# Designing a minibinder against 14-3-3 protein beta/alpha-2

Target, 14-3-3 protein beta/alpha-2: MPSFQEIDATMLETGHEGLAVAAAEQSSPEGSFDLTKAIMSEAPQKEQVQKAKLAEQAERYDDMAAAMKAVTEENSDLSNEERNLLSVAYKNVVGARRSSWRVVSSIEQKAEGERKRAMAKEYREMIEKELKEICQDVLKGAL

Starting minibinder: DDDDDDLERDMAFDLFADLFLIVMRLTYRAYKETTDPKARKEIKKIFKRTMSKIEDMWDRFKEENE

Modelled complex:
Amino acid sequence: MPSFQEIDATMLETGHEGLAVAAAEQSSPEGSFDLTKAIMSEAPQKEQVQKAKLAEQAERYDDMAAAMKAVTEENSDLSNEERNLLSVAYKNVVGARRSSWRVVSSIEQKAEGERKRAMAKEYREMIEKELKEICQDVLKGAL
Amino acid sequence: DDDDDDLERDMAFDLFADLFLIVMRLTYRAYKETTDPKARKEIKKIFKRTMSKIEDMWDRFKEENE
Repeated sequence: MPSFQEIDATMLETGHEGLAVAAAEQSSPEGSFDLTKAIMSEAPQKEQVQKAKLAEQAERYDDMAAAMKAVTEENSDLSNEERNLLSVAYKNVVGARRSSWRVVSSIEQKAEGERKRAMAKEYREMIEKELKEICQDVLKGAL
Repeated sequence: DDDDDDLERDMAFDLFADLFLIVMRLTYRAYKETTDPKARKEIKKIFKRTMSKIEDMWDRFKEENE
């Protein structure tokens, strides 16, 4: 869905007067490697850090974590500010899954009827999978 | 009996989440205290190994609780 929201680099395709192609310092844009695609999916590091700061203020920590993950994928030598943002993002996304897990687990334990209990179980298991994926993101990208 | 299983599951998930957050915090702190590339590489290695053990513990618990 919202590739536009995540990859606000549509300028790559907008007639090459777009910013990504204007990153003309890329004087090799037979763009073959899909310099185009790389630019579309990986906004400049400064923009991703700014996005993470906005996401933090908006309390949208999944967006914050995604932005900081993108920063680490561009350059693993993070500044102190970038490391702090990364740490804050992951602490919050883990905390949110923990909080959600507790709520759904309680509903599951108190559910009346097999269908309600099965639905709560499936949702709890989805949350568990999300936490495991978050752990893997930290293992692969941040460190 | 069902209540006991639910309590054990709640405690196991909380433990998994707590250990993950603790290990992440300790790793971040260790990175802050050194810029030596060799030390940072070792810190990452320890982090990966420790997290793998935590994930294995959770996986084994799920298999037993299934």

Every structure and binding effect described here was computed, not measured.

## The nonpolar face of helix 1

Step 1 introduced F16S in the binder's first helix, where the phenylalanine had rested against target L131. Predicted affinity decreased sharply, and the binder could no longer be placed reliably. A small, polar serine probably could not cover the leucine as the ring had.

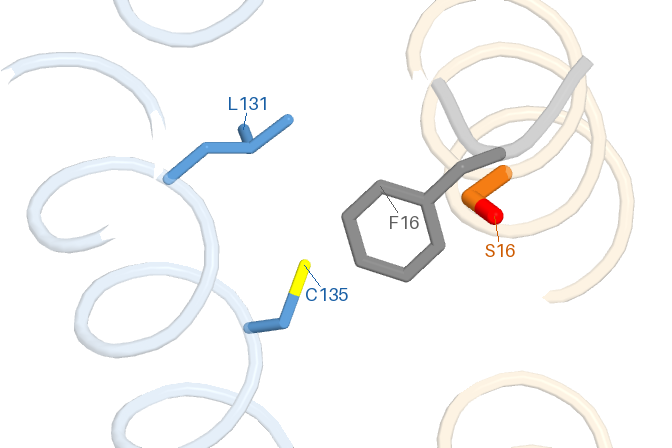
F16S beside target L131 and C135, with the old side chain gray, the new one orange and target residues blue. Only one of the repeated predictions is pictured each time, with dashes for its possible hydrogen bonds; only those that persist from model to model count as bonds in the text.

Step 2 applied F13L/F16W/F20D/D59E to the starting sequence. F13 had touched target R98, W101, E128 and L131, F16 target L131, and F20 target V94, C135 and V138. On helix 2, D59 had formed a salt bridge with target K132. Predicted binding was much weaker, with no dependable structure. Placing a charge among nonpolar residues at position 20 was a plausible cause, though it was not isolated.

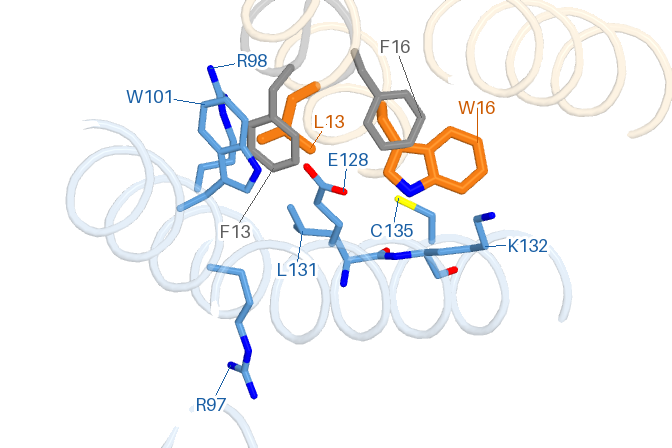
F13L and F16W near target R98, W101, E128 and L131.

In step 3, Y28I replaced a tyrosine that lay against target S87, late in helix 1. Predicted affinity increased, and this variant became the parent sequence. I28 kept the S87 contact, while binder E55 gained one with target K132 and binder T27 lost target L143. A more compact side chain may have fitted this end better.

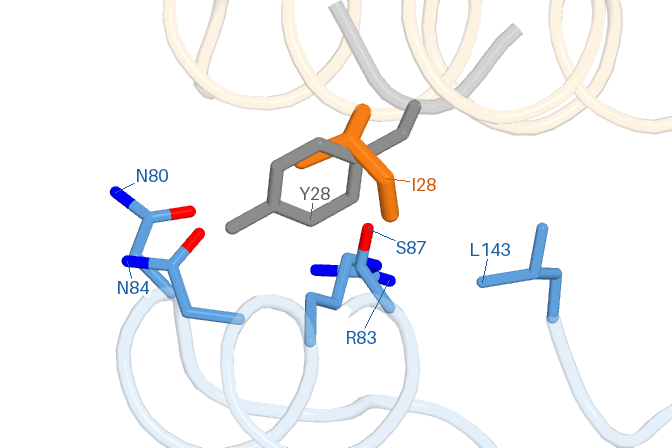
Y28I with target R83, N84, S87 and L143.

## The N-terminal turns near target W101

Step 4 tested D6H, at an aspartate touching target Q109. Predicted binding was essentially unchanged, so the parent sequence stayed. Histidine also met Q109. Elsewhere, binder R40 gained a salt bridge to target D77 and binder D10 lost a hydrogen bond to Q109, shifts that may have cancelled out.

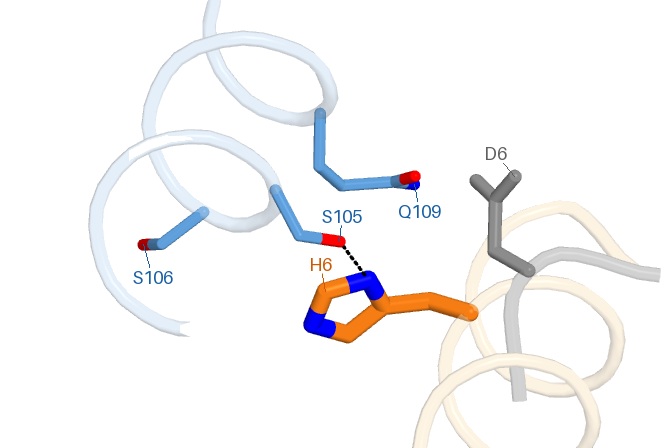
D6H next to target S105, S106 and Q109.

Step 5 combined R9F/D10V/Y31H. R9 had lain against target W101 and the like-charged R124, with a hydrogen bond to S105 and a salt bridge to E108. D10 had touched target W101 and hydrogen-bonded to S105 and Q109, and Y31 had met target R83. Predicted affinity held level, and the set was dropped. F9 retained W101 and R124, V10 retained W101, and H31 only grazed target A142. Nonpolar contact and reduced repulsion may have offset the lost polar bonds.

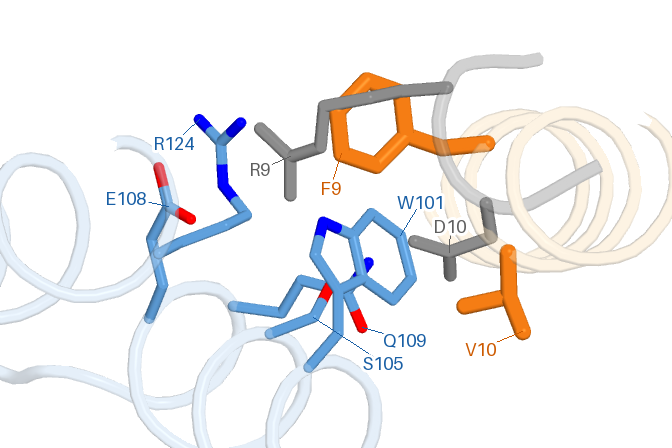
R9F and D10V among target W101, S105, E108 and R124.

In step 6, F13Y added a hydroxyl to a ring seated against target W101, E128 and L131. The complex was predicted to be about as stable, and F13 stayed. Tyrosine preserved those contacts and reached target R98, suggesting room for the hydroxyl but little use for it.

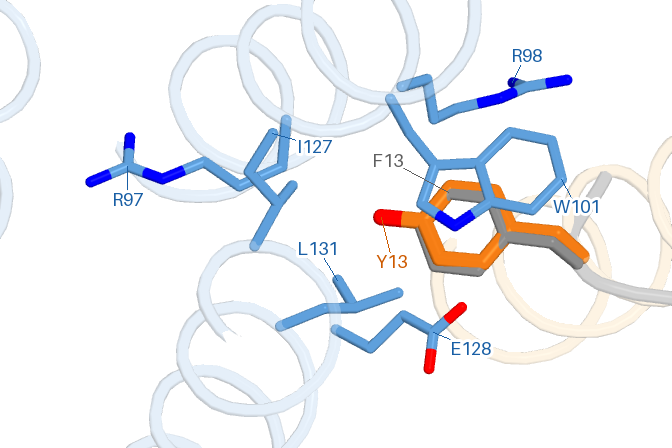
F13Y with target R98, W101, E128 and L131.

## The central patch and its flanks

Step 7, F20A, removed a ring that contacted target V94, I134, C135 and V138. The mutation was predicted to destabilize the complex and was discarded. Alanine only brushed C135, probably leaving this hydrophobic patch poorly filled.

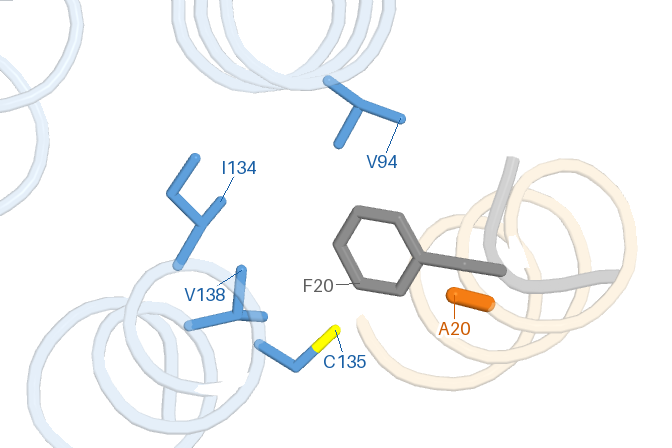
F20A facing target V94, I134, C135 and V138.

Step 8 made F13Y/A17V/D18R/F20Y. F13 had adjoined target W101, E128 and L131, and F20 had covered the hydrophobic patch. A17 had touched target R98, with which binder D18 formed a salt bridge. Predicted binding was weaker, and the parent sequence was retained. No trustworthy structure emerged, but R18 may have repelled R98, or the Y20 hydroxyl may have been costly to bury.

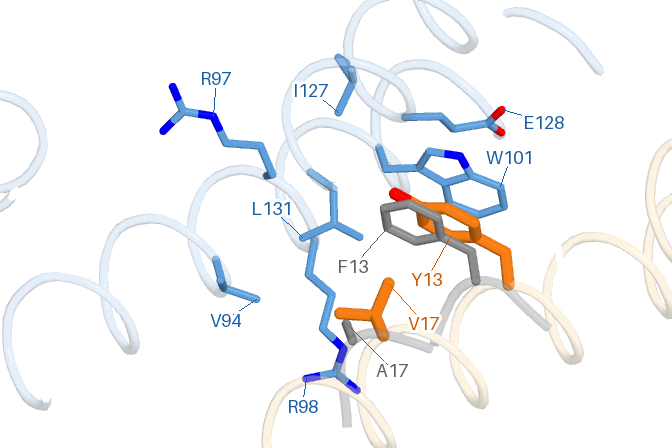
F13Y and A17V near target V94, R98, W101 and L131.

Step 9 spanned both helices with I28E/F47Y/E55R. I28 had touched target S87, and F47 target V138 and L143. E55 had lain against target K132 and hydrogen-bonded to Q136. Predicted affinity decreased steeply, and none was kept. The binder's placement was uncertain, though R55 plausibly repelled K132, and added polarity at positions 28 and 47 could have disturbed packing.

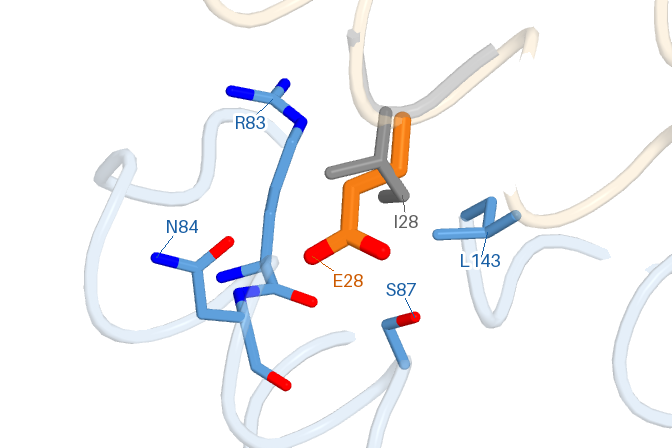
I28E near target R83, S87 and L143, with the variant superimposed on the parent's pose.

Step 10 paired R9Q/F16Y. R9 had engaged target W101, S105, E108 and R124, and F16 target L131 and C135. Predicted binding showed no clear change, leaving the parent sequence in place. Q9 kept only W101 and Y16 kept L131, while binder Y31 gained a hydrogen bond to the backbone of target L143. Unlike serine, tyrosine apparently offered enough surface to cover L131.

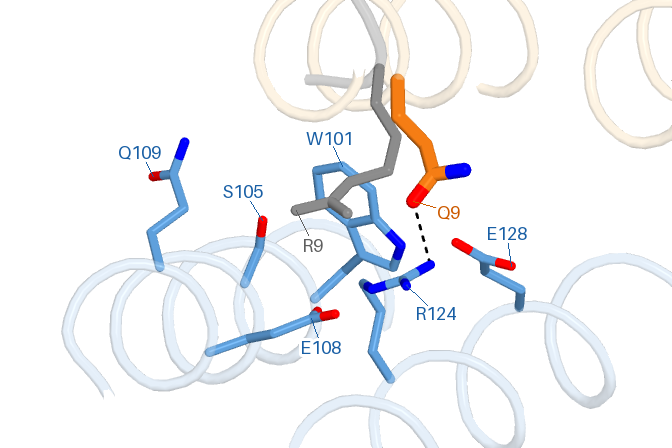
R9Q with target W101, S105, E108 and R124.

Step 11 examined F20D alone, replacing the ring on target V94, I134, C135 and V138. Predicted affinity decreased, and F20 was retained. The complex could not be modelled reliably. As with alanine, the likely problem was lost hydrophobic bulk, here joined by the cost of stripping water from a carboxylate.

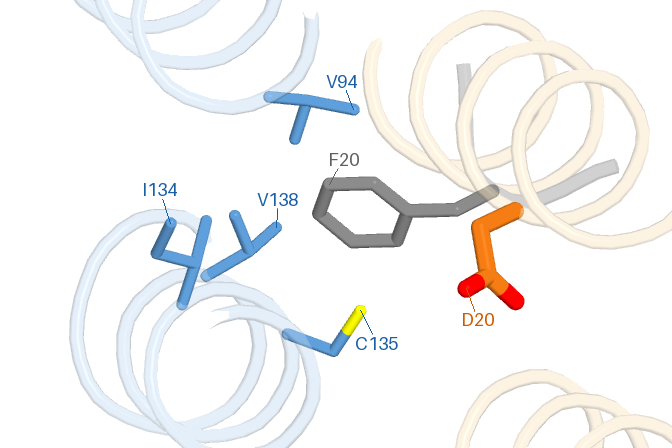
F20D opposite target V94, I134, C135 and V138.

## Helix 2 and the W101 patch

Step 12 introduced D6H/R9F/E55F. D6 had touched target Q109, R9 target W101, S105, E108 and R124, and E55 target K132 and Q136. The combination was predicted to stabilize the complex and became the parent sequence. H6 kept Q109, F9 lay against W101 and R124, and F55 spread over target L131, K132 and C135. F55 plausibly extended the hydrophobic interface, since D6H and R9F had appeared in neutral steps, but its share was not isolated.

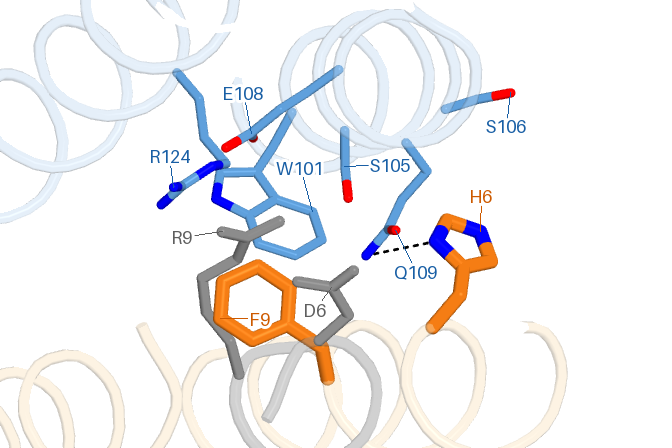
R9F and D6H beside target W101, S105, Q109 and R124.

Step 13 tried Y31D/K48Q/M51N/F55R. Y31 had contacted target L143, K48 target L139, M51 target C135, and F55 target L131, K132 and C135. Predicted binding was far weaker, and the set was rejected. No reliable arrangement was found. Polar replacements facing a largely nonpolar stretch of the target probably undermined its packing.

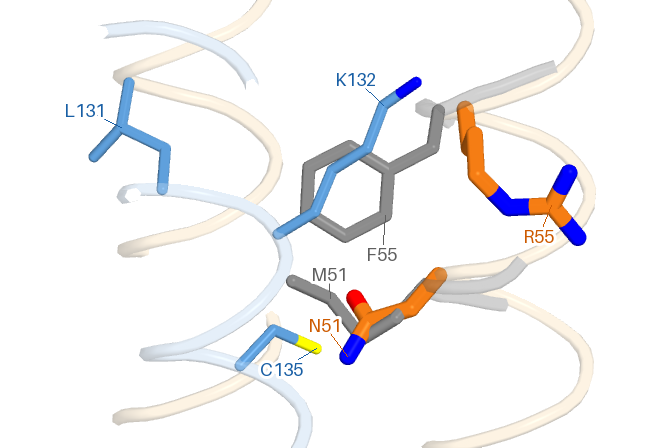
F55R and M51N near target L131, K132 and C135, with the variant overlaid on the parent's pose.

In step 14, F9L exchanged the ring touching target W101 and R124 for an aliphatic side chain. Predicted affinity decreased greatly, so F9 stayed. Leucine reached W101 but not R124, perhaps forfeiting an attraction between ring and arginine. However, Q9 had also lacked that contact in a neutral step, so any such effect seemed to depend on the surrounding sequence.

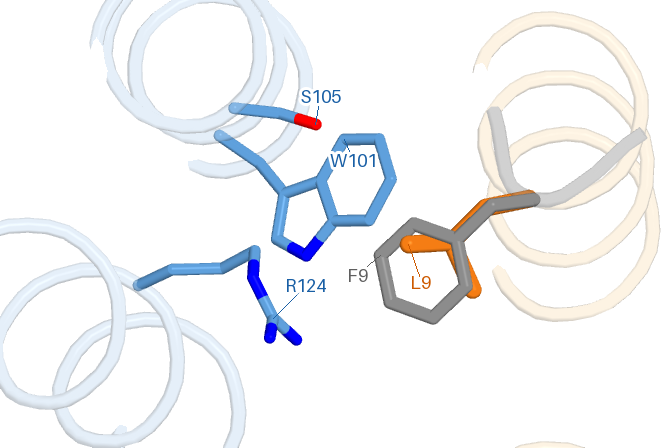
F9L with target W101, S105 and R124.

Step 15, D10N, neutralized an aspartate that touched target W101 and hydrogen-bonded to S105. It was predicted to destabilize the complex severely and was not kept. Asparagine preserved both interactions, although binder M24 lost target V138 and binder F55 lost target L131. Local contacts did not explain the result, nor did charge alone, since valine had been tolerated in step 5.

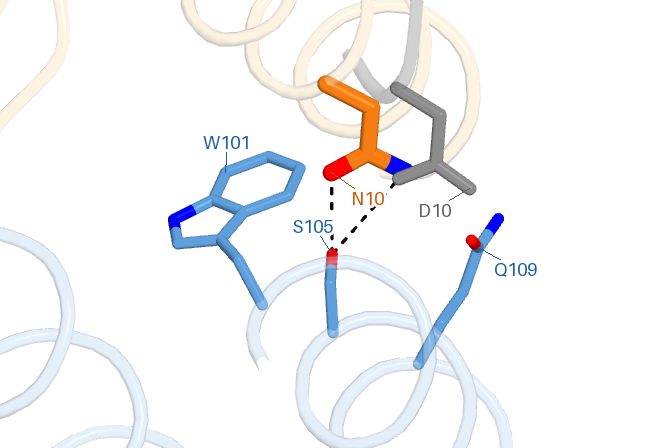
D10N next to target W101, S105 and Q109.

## Target R98 and the interface rim

Step 16 made A17V/E66Q. A17 had touched target R98. The terminal E66 had formed salt bridges with target K121 and R124 while lying near the acidic E108 and E125. Predicted binding was stronger, and both mutations entered the parent sequence. V17 stayed against R98, while Q66 made no lasting contact. Either fuller packing along the arginine or relief of acidic repulsion could have been responsible.

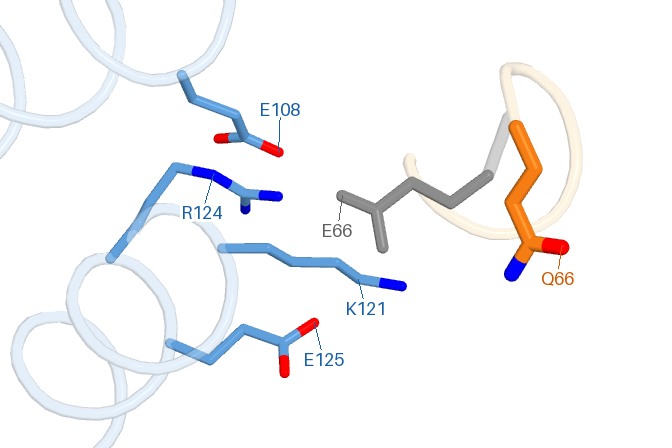
E66Q with target E108, K121, R124 and E125.

Step 17 combined D10V/R25N/T27S/K32S. D10 had contacted target W101 and S105, T27 target L143, and K32 target R83, while R25 had no regular partner. Predicted affinity increased, and all were carried forward. V10 kept W101 without the S105 hydrogen bond, N25 skimmed target S87, and both serines retained the earlier contacts. Binder R40 gained a hydrogen bond to the backbone of target S76. Less positive charge near R83 may have helped, though the effects were not separated.

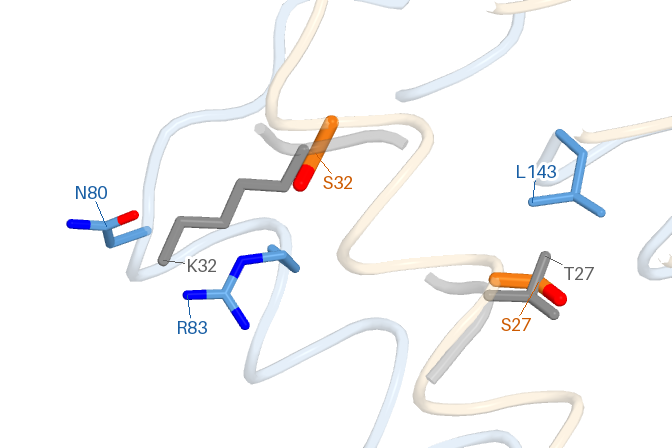
K32S and T27S near target N80, R83 and L143.

Step 18 tested K41R, at a helix 2 lysine with no persistent target contact. Predicted affinity stayed about the same, and K41 remained. Arginine likewise found no partner, which probably explained the indifference.

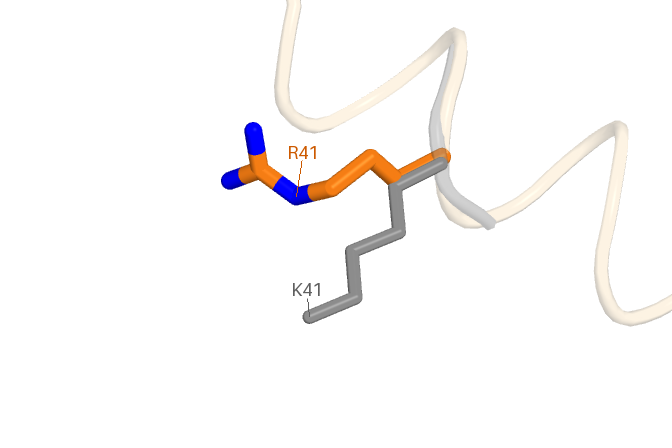
K41R, with no target residue near enough to be drawn.

## The interface as a whole

The best design came from step 17 and carried D6H/R9F/D10V/A17V/R25N/T27S/Y28I/K32S/E55F/E66Q. Its predicted binding was far stronger than the starting design's, and its interface was modelled with confidence.

Final sequence: DDDDDHLEFVMAFDLFVDLFLIVMNLSIRAYSETTDPKARKEIKKIFKRTMSKIFDMWDRFKEENQ

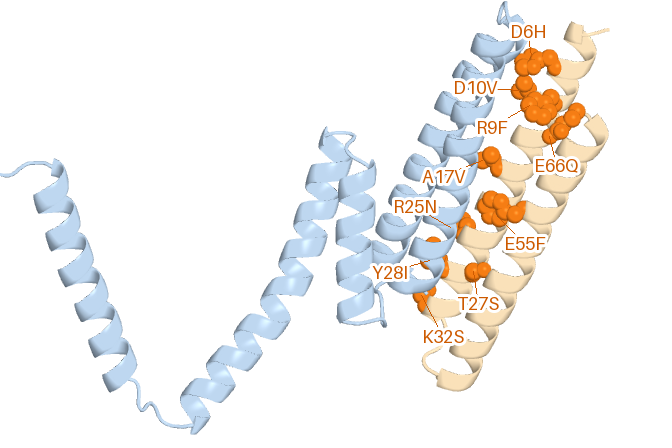
The final complex, with the target pale blue, the binder pale orange and side chains that differ from the start as orange spheres.

The predictions favored a broad hydrophobic face across both binder helices. Aromatic rings at 9, 13 and 16 covered target W101 and L131, and F20 sat on target V94 and C135. Binder F47, M51 and F55 followed the target from L131 to L143. Isoleucine was preferred to tyrosine at 28, while valines at 10 and 17 and small neutral residues at 25, 27 and 32 were favored within combinations. Binder D14 and D18 supplied acidic partners for target R98, although neither was tested alone.

The predictions argued against shrinking the rings at 16 and 20, charging position 20 and, in the later parent sequence, using leucine at 9 or asparagine at 10. Less directly, combined mutations also disfavored polar side chains on the nonpolar face of helix 2, and arginines facing target R98 or K132.